# Reshaping a nanobody's interface with ChrR

The target is the anti-ECF sigma factor ChrR from an unclassified Marinomonas, possibly a single domain of the protein. Its site combines beta strands, an adjoining loop and a helical patch, offering exposed backbone, hydrophobic side chains and glutamates.

Target sequence: MLNMDFLKEVLIDSKALDWQASPMAGVWRKPLAREEAERGHATSIVKYEAGSFFRTHPHPGGEEIFVIKGTFSDESGDYHAGAYFRNPPGTSHAPHSKNGCELFVKLHQFKVNDTEQVFIDTSVFVNEDAGFHLLHEHEEESVYWIKLTQISDLSRLNENSKETNSIEFLMLEGDLSYNNNLLNEGVWFRTHDFQVDNLNIERYAILLCKIGHF

Starting nanobody: QVQLVESGGGLVQAGDSLTLSCAASGRLSGINGFGWFRQHPGKEREFVASILVSGGRTYYADSVKGRFTISRDDVKNMVYLQMNSLKPEDTAVYYCAASYIQSNKLREKYFQYWGQGTQVTVSS

Modelled complex:
């Protein structure tokens, strides 16, 4: 079990983690949160070396992917850096990466009735002054791409019928500090008690943010 | 910015046909789909039809299947809604919409850009 107590705050600089080999040659992982079970909950940074591929396989618990760097590919085409997509349970594909990529991956976390496949290229938002863009929503769960220059942009996440100040995000670009901890590119943060007053913005920040899943 | 301008609405009789047009302009890079929605007086906006940019796959609300056809002209950046066998219950304001999101589920929240709407009135 790694970081599966959702009542505990977690701050991980993924840049400081070592890559761990996976069962697939050319595929490496930085685990962030996971159960011990083979098909258990897993949130990780994943790297495909150039030329890597998997044979066609199903997604029994679903997968949710953001492409951080490079290009991830399957039968549907190429997903470049900034792509967000979801493959619900009952889908399958043969993924590969001709030139290599790094991914933020959440496995086996789909609600039973969540059958939505989504694709969006968030790179179209990068040059906005600020943005708050819904990528996906199912029941109480929501995923956003957020570019912020002020902390009030995050308060919108807690205004919807949520019981707690729970938040999970991956820093994609820019800088924040939270309780005097630097959050820059590649920092993964999860807390059950997010306090917006503890946040400071140095310049701007771009986040991939999920709420309502815990 | 994406700008959408509908045209072609008007007053018709039940059983008539009408074609709505939507001119899309501005930064269309990254747009994955277009759709038509409609709003009956006093009701929430509802989905009518959508078309994906890649591959041209189309989706229809059950209430319009077999009567309405959505199409695109990629060269002119036009989206059309051909409405046949019109009924009084088709009376509504019709909106063209555009989305960055490709999805197999037709959610209004996924459409970021909207036209001003065009009125269609079907008399009995």

Numbering is sequential along each chain and follows no antibody scheme. All structures and binding effects here, however plausible, are computed rather than measured.

The starting binder grips through CDR3, which lies along target T115 to I120 and reaches V124, F125, H136 and E137. Each design modifies the running best, initially this nanobody, and is compared with it. Replacements are always in the binder, and residues named here from 115 upward are the target's.

## Design 1: N104Y + K105Y + Y110I

Binder N104 hydrogen-bonds to the backbone of target T115 and Q117, K105 rests against E116, and Y110 hydrogen-bonds to E116 and H136. Following these replacements, the nanobody is predicted to bind more weakly.

No reliable bound arrangement emerges. Isoleucine cannot reproduce tyrosine's side-chain hydrogen bonds, which may contribute.

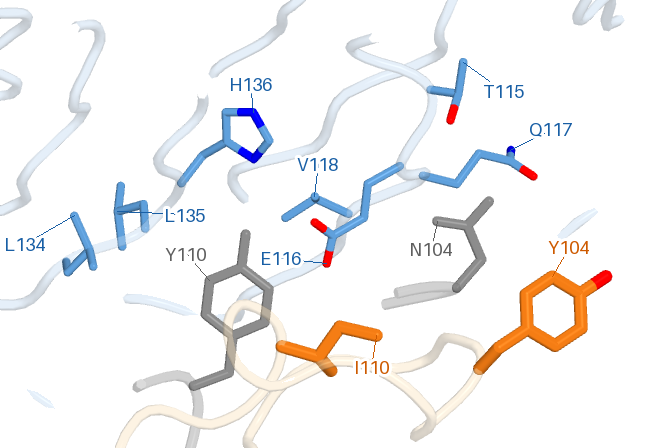
Y110I and N104Y near target T115, E116, Q117 and H136, with old side chains gray, new ones orange and target residues blue. Here and below, any dashes link polar atoms that lie close in one sampled model; the discussion ignores those that don't recur across predictions.

## Design 2: N104Y + Y110W

Binder N104 holds the target loop's backbone, while the Y110 ring lies against E116 and H136. This pair of replacements weakens predicted binding.

The binder's placement is uncertain. Keeping K105 and an aromatic ring at 110 is not enough, perhaps because the larger side chains fit these polar contacts poorly.

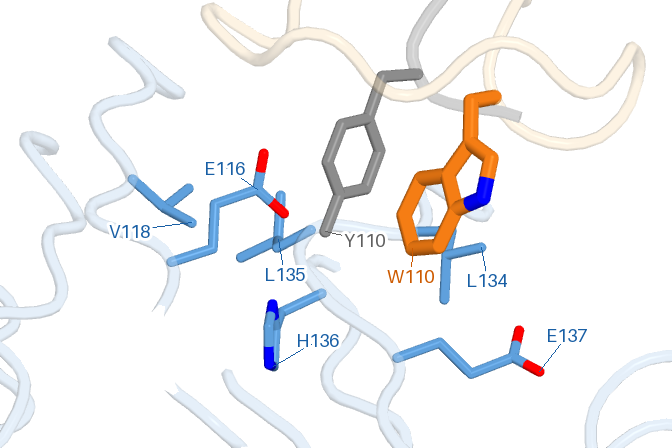
Y110W beside target E116, H136 and E137.

## Design 3: G33S + Q102M + N104T

Binder G33, in CDR1, has no lasting target contact. Q102 pairs backbone to backbone with target F119, as N104 does with Q117. The modelled interaction suffers.

The new contacts are unresolved. Threonine is polar but shorter than asparagine, so it may fail to reach the loop's backbone.

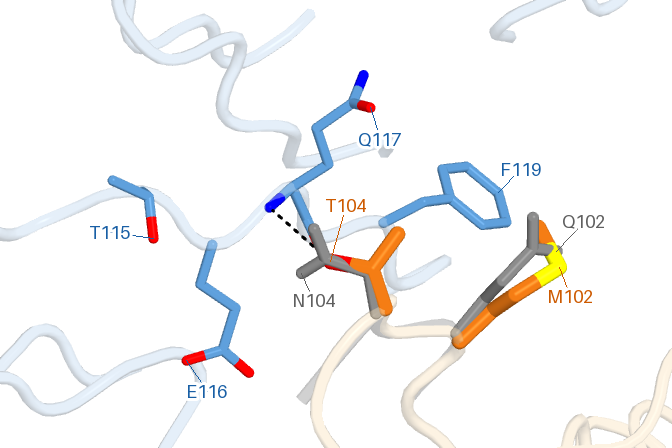
Q102M and N104T alongside target T115, Q117 and F119.

## Design 4: Y100L + K105S

Binder Y100 covers the hydrophobic patch of target I120, V124 and F125, and K105 touches E116. As far as predicted binding goes, the combination is detrimental.

The variant has no dependable docking position. Leucine may cover the patch less fully than a broad ring, though its effect cannot be separated from serine's.

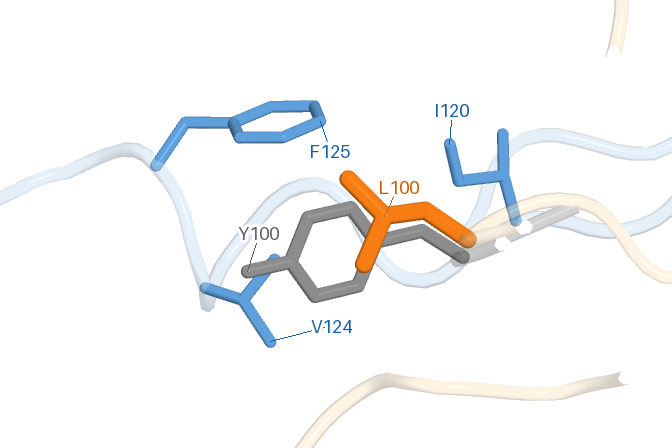
Y100L facing target I120, V124 and F125.

## Design 5: I101L + Q102K

Binder I101 sits against target I120, and Q102 against F119. When these replacements are applied, binding is expected to weaken.

The resulting geometry is unclear. Beta-branched isoleucine favors an extended backbone, so leucine might support the neighboring strand pairing less well.

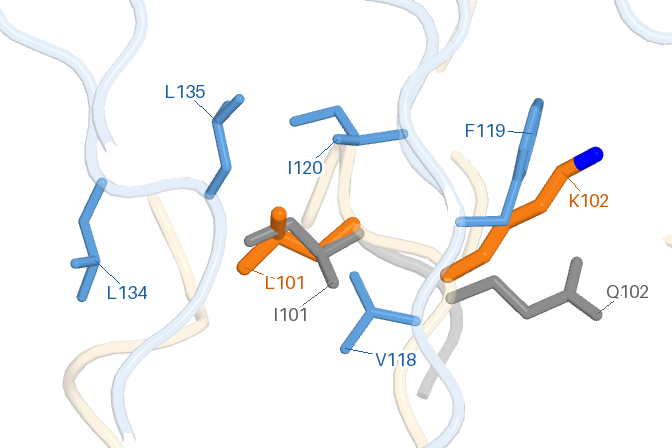
I101L and Q102K, laid onto the earlier design's pose, near target F119, I120 and L135.

## Design 6: Y100T + S103E + K105S

Binder Y100 contacts the hydrophobic patch, S103 hydrogen-bonds to the backbone of target Q117, and K105 meets E116. With these changes, the nanobody is predicted to hold the target less tightly.

No convincing complex results. Threonine offers less nonpolar surface, and charged glutamate cannot donate serine's hydrogen bond; either could matter.

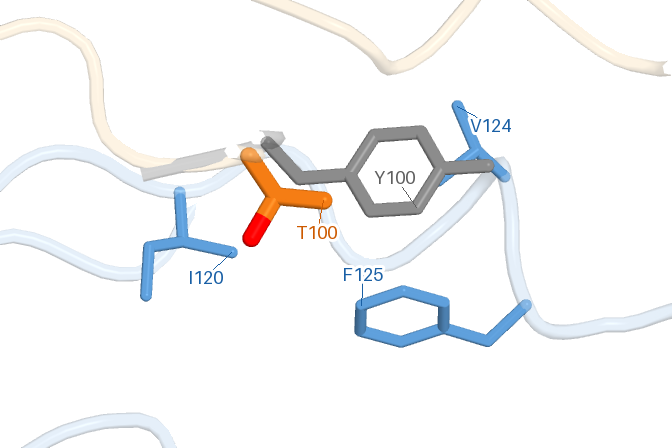
Y100T beside target I120, V124 and F125.

## Design 7: G30I + I101L + Y110E

Binder G30 grazes target V124, I101 contacts I120, and Y110 bonds to E116 and H136. Together, the replacements reduce computed binding.

Their contacts cannot be assigned. One plausible cost is repulsion between the new glutamate and target E116 and E137.

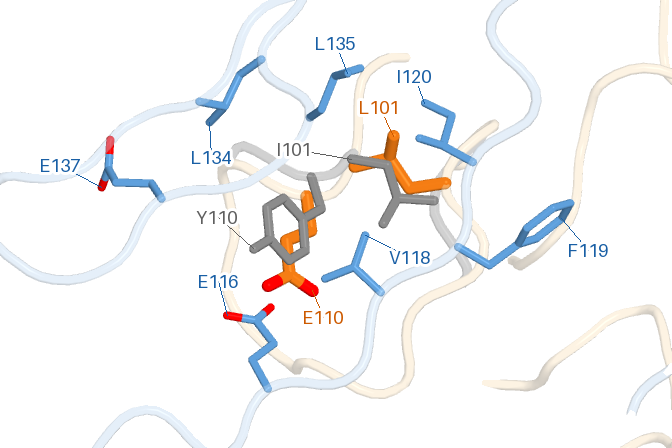
I101L and Y110E, superimposed on the earlier design's pose, near target E116, I120 and E137.

## Design 8: I101D + K105R + Y110R

Binder I101 leans on target I120, while K105 and Y110 both touch E116. The predicted interaction with this variant is poorer.

Its orientation remains unsettled. Arginine might complement the glutamates, but any gain may be outweighed by losing the tyrosine ring and placing aspartate against a hydrophobic surface.

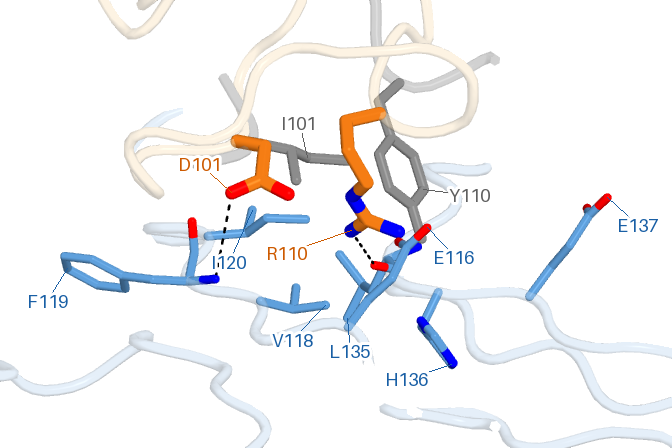
Y110R and I101D among target E116, I120, H136 and E137.

## Design 9: S29F + N32L + Q102M

Binder S29 and N32 brush target V124 and F119, respectively, and Q102 lies against F119. For modelled binding, this more hydrophobic set is unfavorable.

Without a trustworthy bound structure, the contacts do not explain why. The starting nanobody remains the running best.

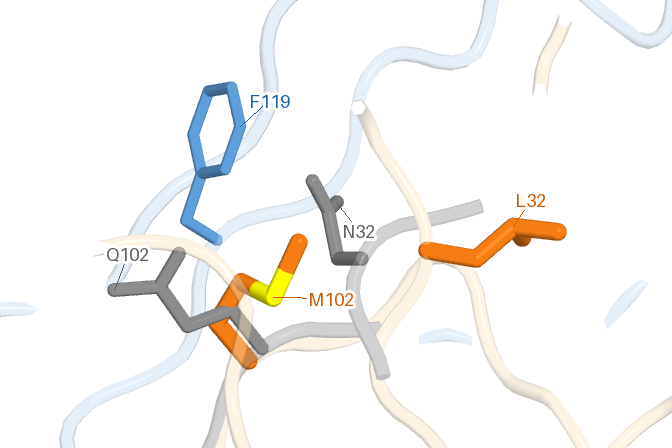
Q102M and N32L around target F119.

## Design 10: R57I + K109R

Binder R57, in CDR2, makes no persistent target contact, while K109 forms a salt bridge with target E137. With both replaced, binding is expected to strengthen greatly, and this design becomes the running best.

R109 keeps the salt bridge, lies against L134 and E137, and hydrogen-bonds to Y144. Binder R107 also settles against E137, and Y110 bonds to that residue's backbone. Arginine's flat guanidinium group probably suits the spot by combining charge, packing surface and hydrogen-bond donors, although R57I may contribute indirectly.

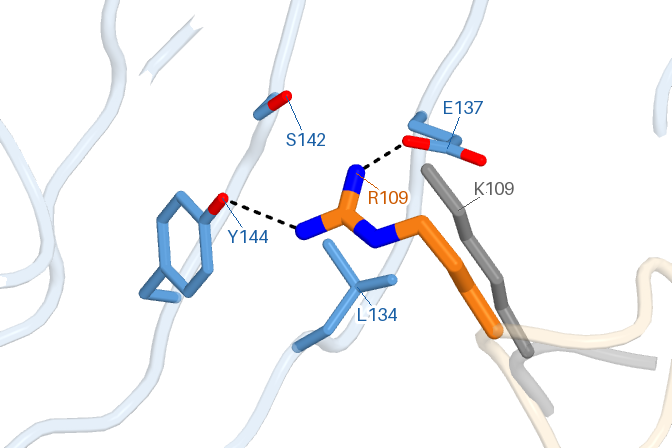
K109R with target L134, E137 and Y144.

## Design 11: K105I + L106G

Binder K105 rests on target E116, while L106 has no regular target partner. Following these replacements, predicted binding is far weaker.

I105 still touches E116, but binder S103 trades its bond to the Q117 backbone for one to E116. Glycine may loosen CDR3: a residue can shape a binding loop without touching the target.

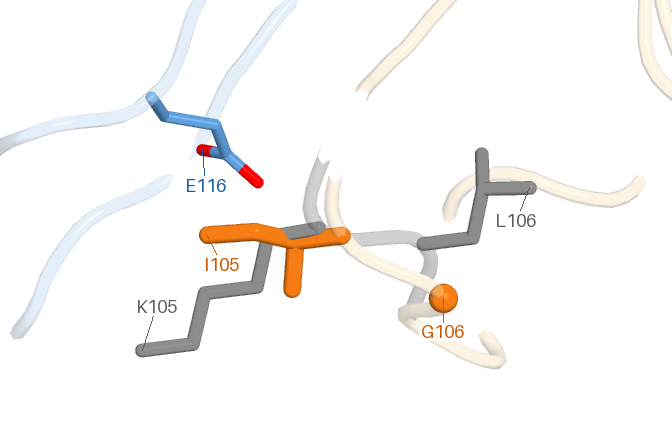
K105I and L106G near target E116.

## Design 12: N32R + R107L

In the running best, N32 lies against target F119. Binder R107 forms a salt bridge with E116 and bonds to the backbone of E137. Replacing both sharply weakens computed binding.

No clear binding mode appears. Leucine cannot supply arginine's polar links, a likely cost, and the long R32 might crowd F119.

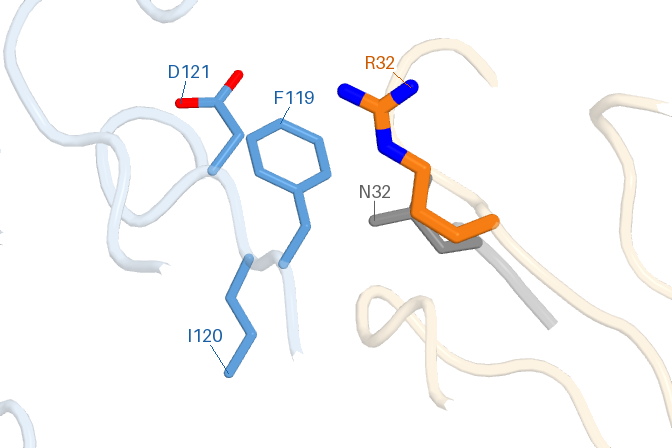
N32R near target F119, I120 and D121.

## Design 13: S29L + G55D + Q112G

Binder S29 only skims target V124, and neither G55 nor Q112 consistently reaches the target. The modelled interaction suffers badly.

The binder cannot be placed reliably, so contacts offer no explanation. Removing one glycine and adding another could disturb the loops' shapes.

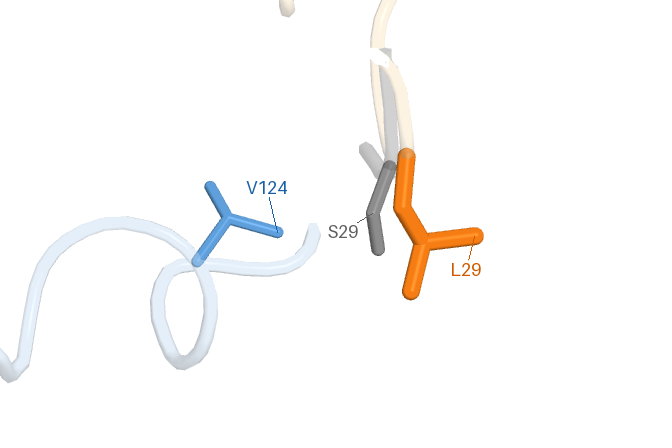
S29L beside target V124.

## Design 14: G33T + L52Y + K105I

Binder G33 and L52 lack stable target contacts, and K105 touches target E116. As far as predicted binding goes, the set is beneficial and is carried into the running best.

T33 and Y52 gain no lasting contacts, and I105 stays against E116. Binder S103 gains a bond to E116, this time without losing Q117. The CDR1 and CDR2 changes may help indirectly. Since K105I also occurs in design 11, that loss more likely reflects L106G or the combination.

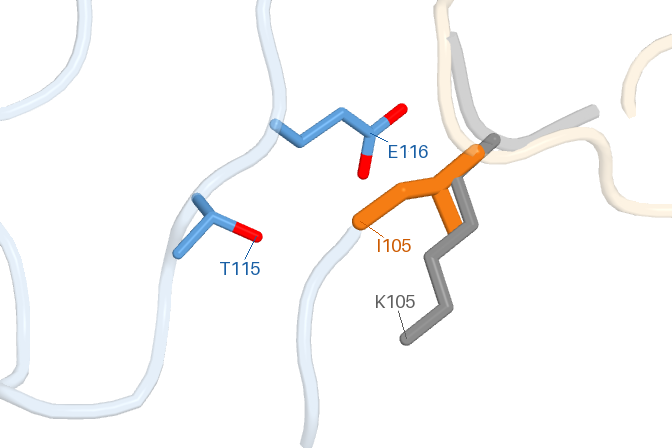
K105I next to target T115 and E116.

## Design 15: S29L + F34M + I105A

Binder S29 lightly touches target V124, F34 has no sustained target contact, and I105 rests on E116. When these replacements are applied, binding is expected to strengthen, giving a new running best.

L29 now packs against V124, A105 still meets E116, and binder S103 gains contact with V118. Leucine plausibly extends the hydrophobic interface, but its presence in design 13 shows that it does not guarantee a gain.

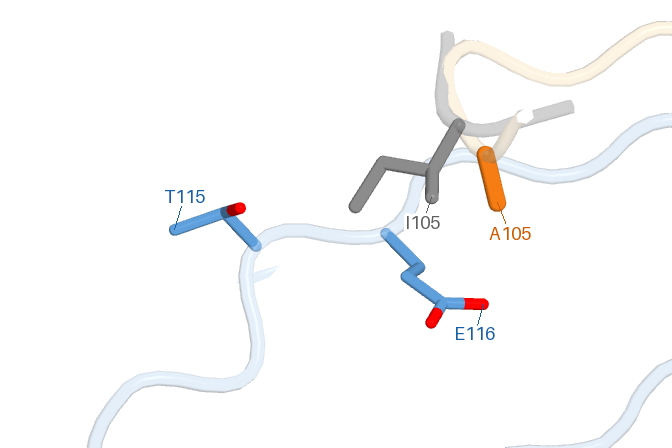
I105A next to target T115 and E116.

## Design 16: Y100E + N104A + Y110F

Binder Y100 covers the hydrophobic patch, N104 bonds to the target loop, and Y110 bonds to E116, H136 and the E137 backbone. Following these replacements, the nanobody is predicted to bind far more weakly.

The bound geometry is undetermined. A charge at the hydrophobic patch, a missing amide and a missing hydroxyl could each contribute.

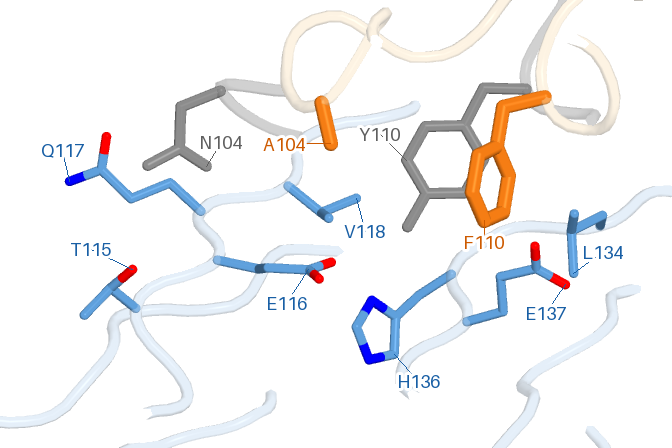
Y110F and N104A, laid onto the earlier design's pose, near target T115, E116, Q117 and H136.

## The resulting nanobody

Design 15 is best overall, carrying S29L + G33T + F34M + L52Y + R57I + K105A + K109R. It is predicted to bind far better than the start, with a confidently modelled interface.

Final sequence: QVQLVESGGGLVQAGDSLTLSCAASGRLLGINTMGWFRQHPGKEREFVASIYVSGGITYYADSVKGRFTISRDDVKNMVYLQMNSLKPEDTAVYYCAASYIQSNALRERYFQYWGQGTQVTVSS

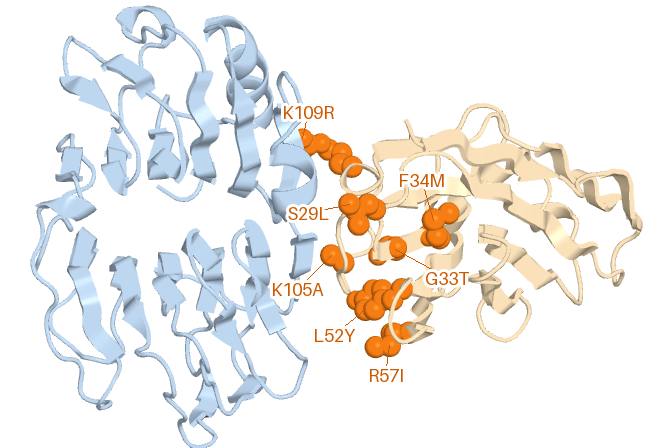
The whole final complex, with the target pale blue, the binder pale orange and side chains that differ from the start as orange spheres.

## What this target wants from a binder

The predictions favor a CDR3 that follows the target's strand. Aromatic Y100 covers target I120, V124 and F125, while branched I101 meets I120 and L135. Binder Q102 pairs with the F119 backbone, and small, polar S103 and N104 bond to the backbone of the adjoining loop.

Around target E116 and E137, they favor arginines at binder 107 and 109, and a tyrosine at 110 that both packs and hydrogen-bonds. Binder 105 needs neither charge nor bulk, and leucine at 29 can add contact with target V124.

They disfavor combinations that put acidic residues at binder 100, 101, 103 or 110, replace Q102, N104, R107 or either interface tyrosine, or introduce glycine into CDR3. Because every design changes several residues, these individual preferences remain inferences.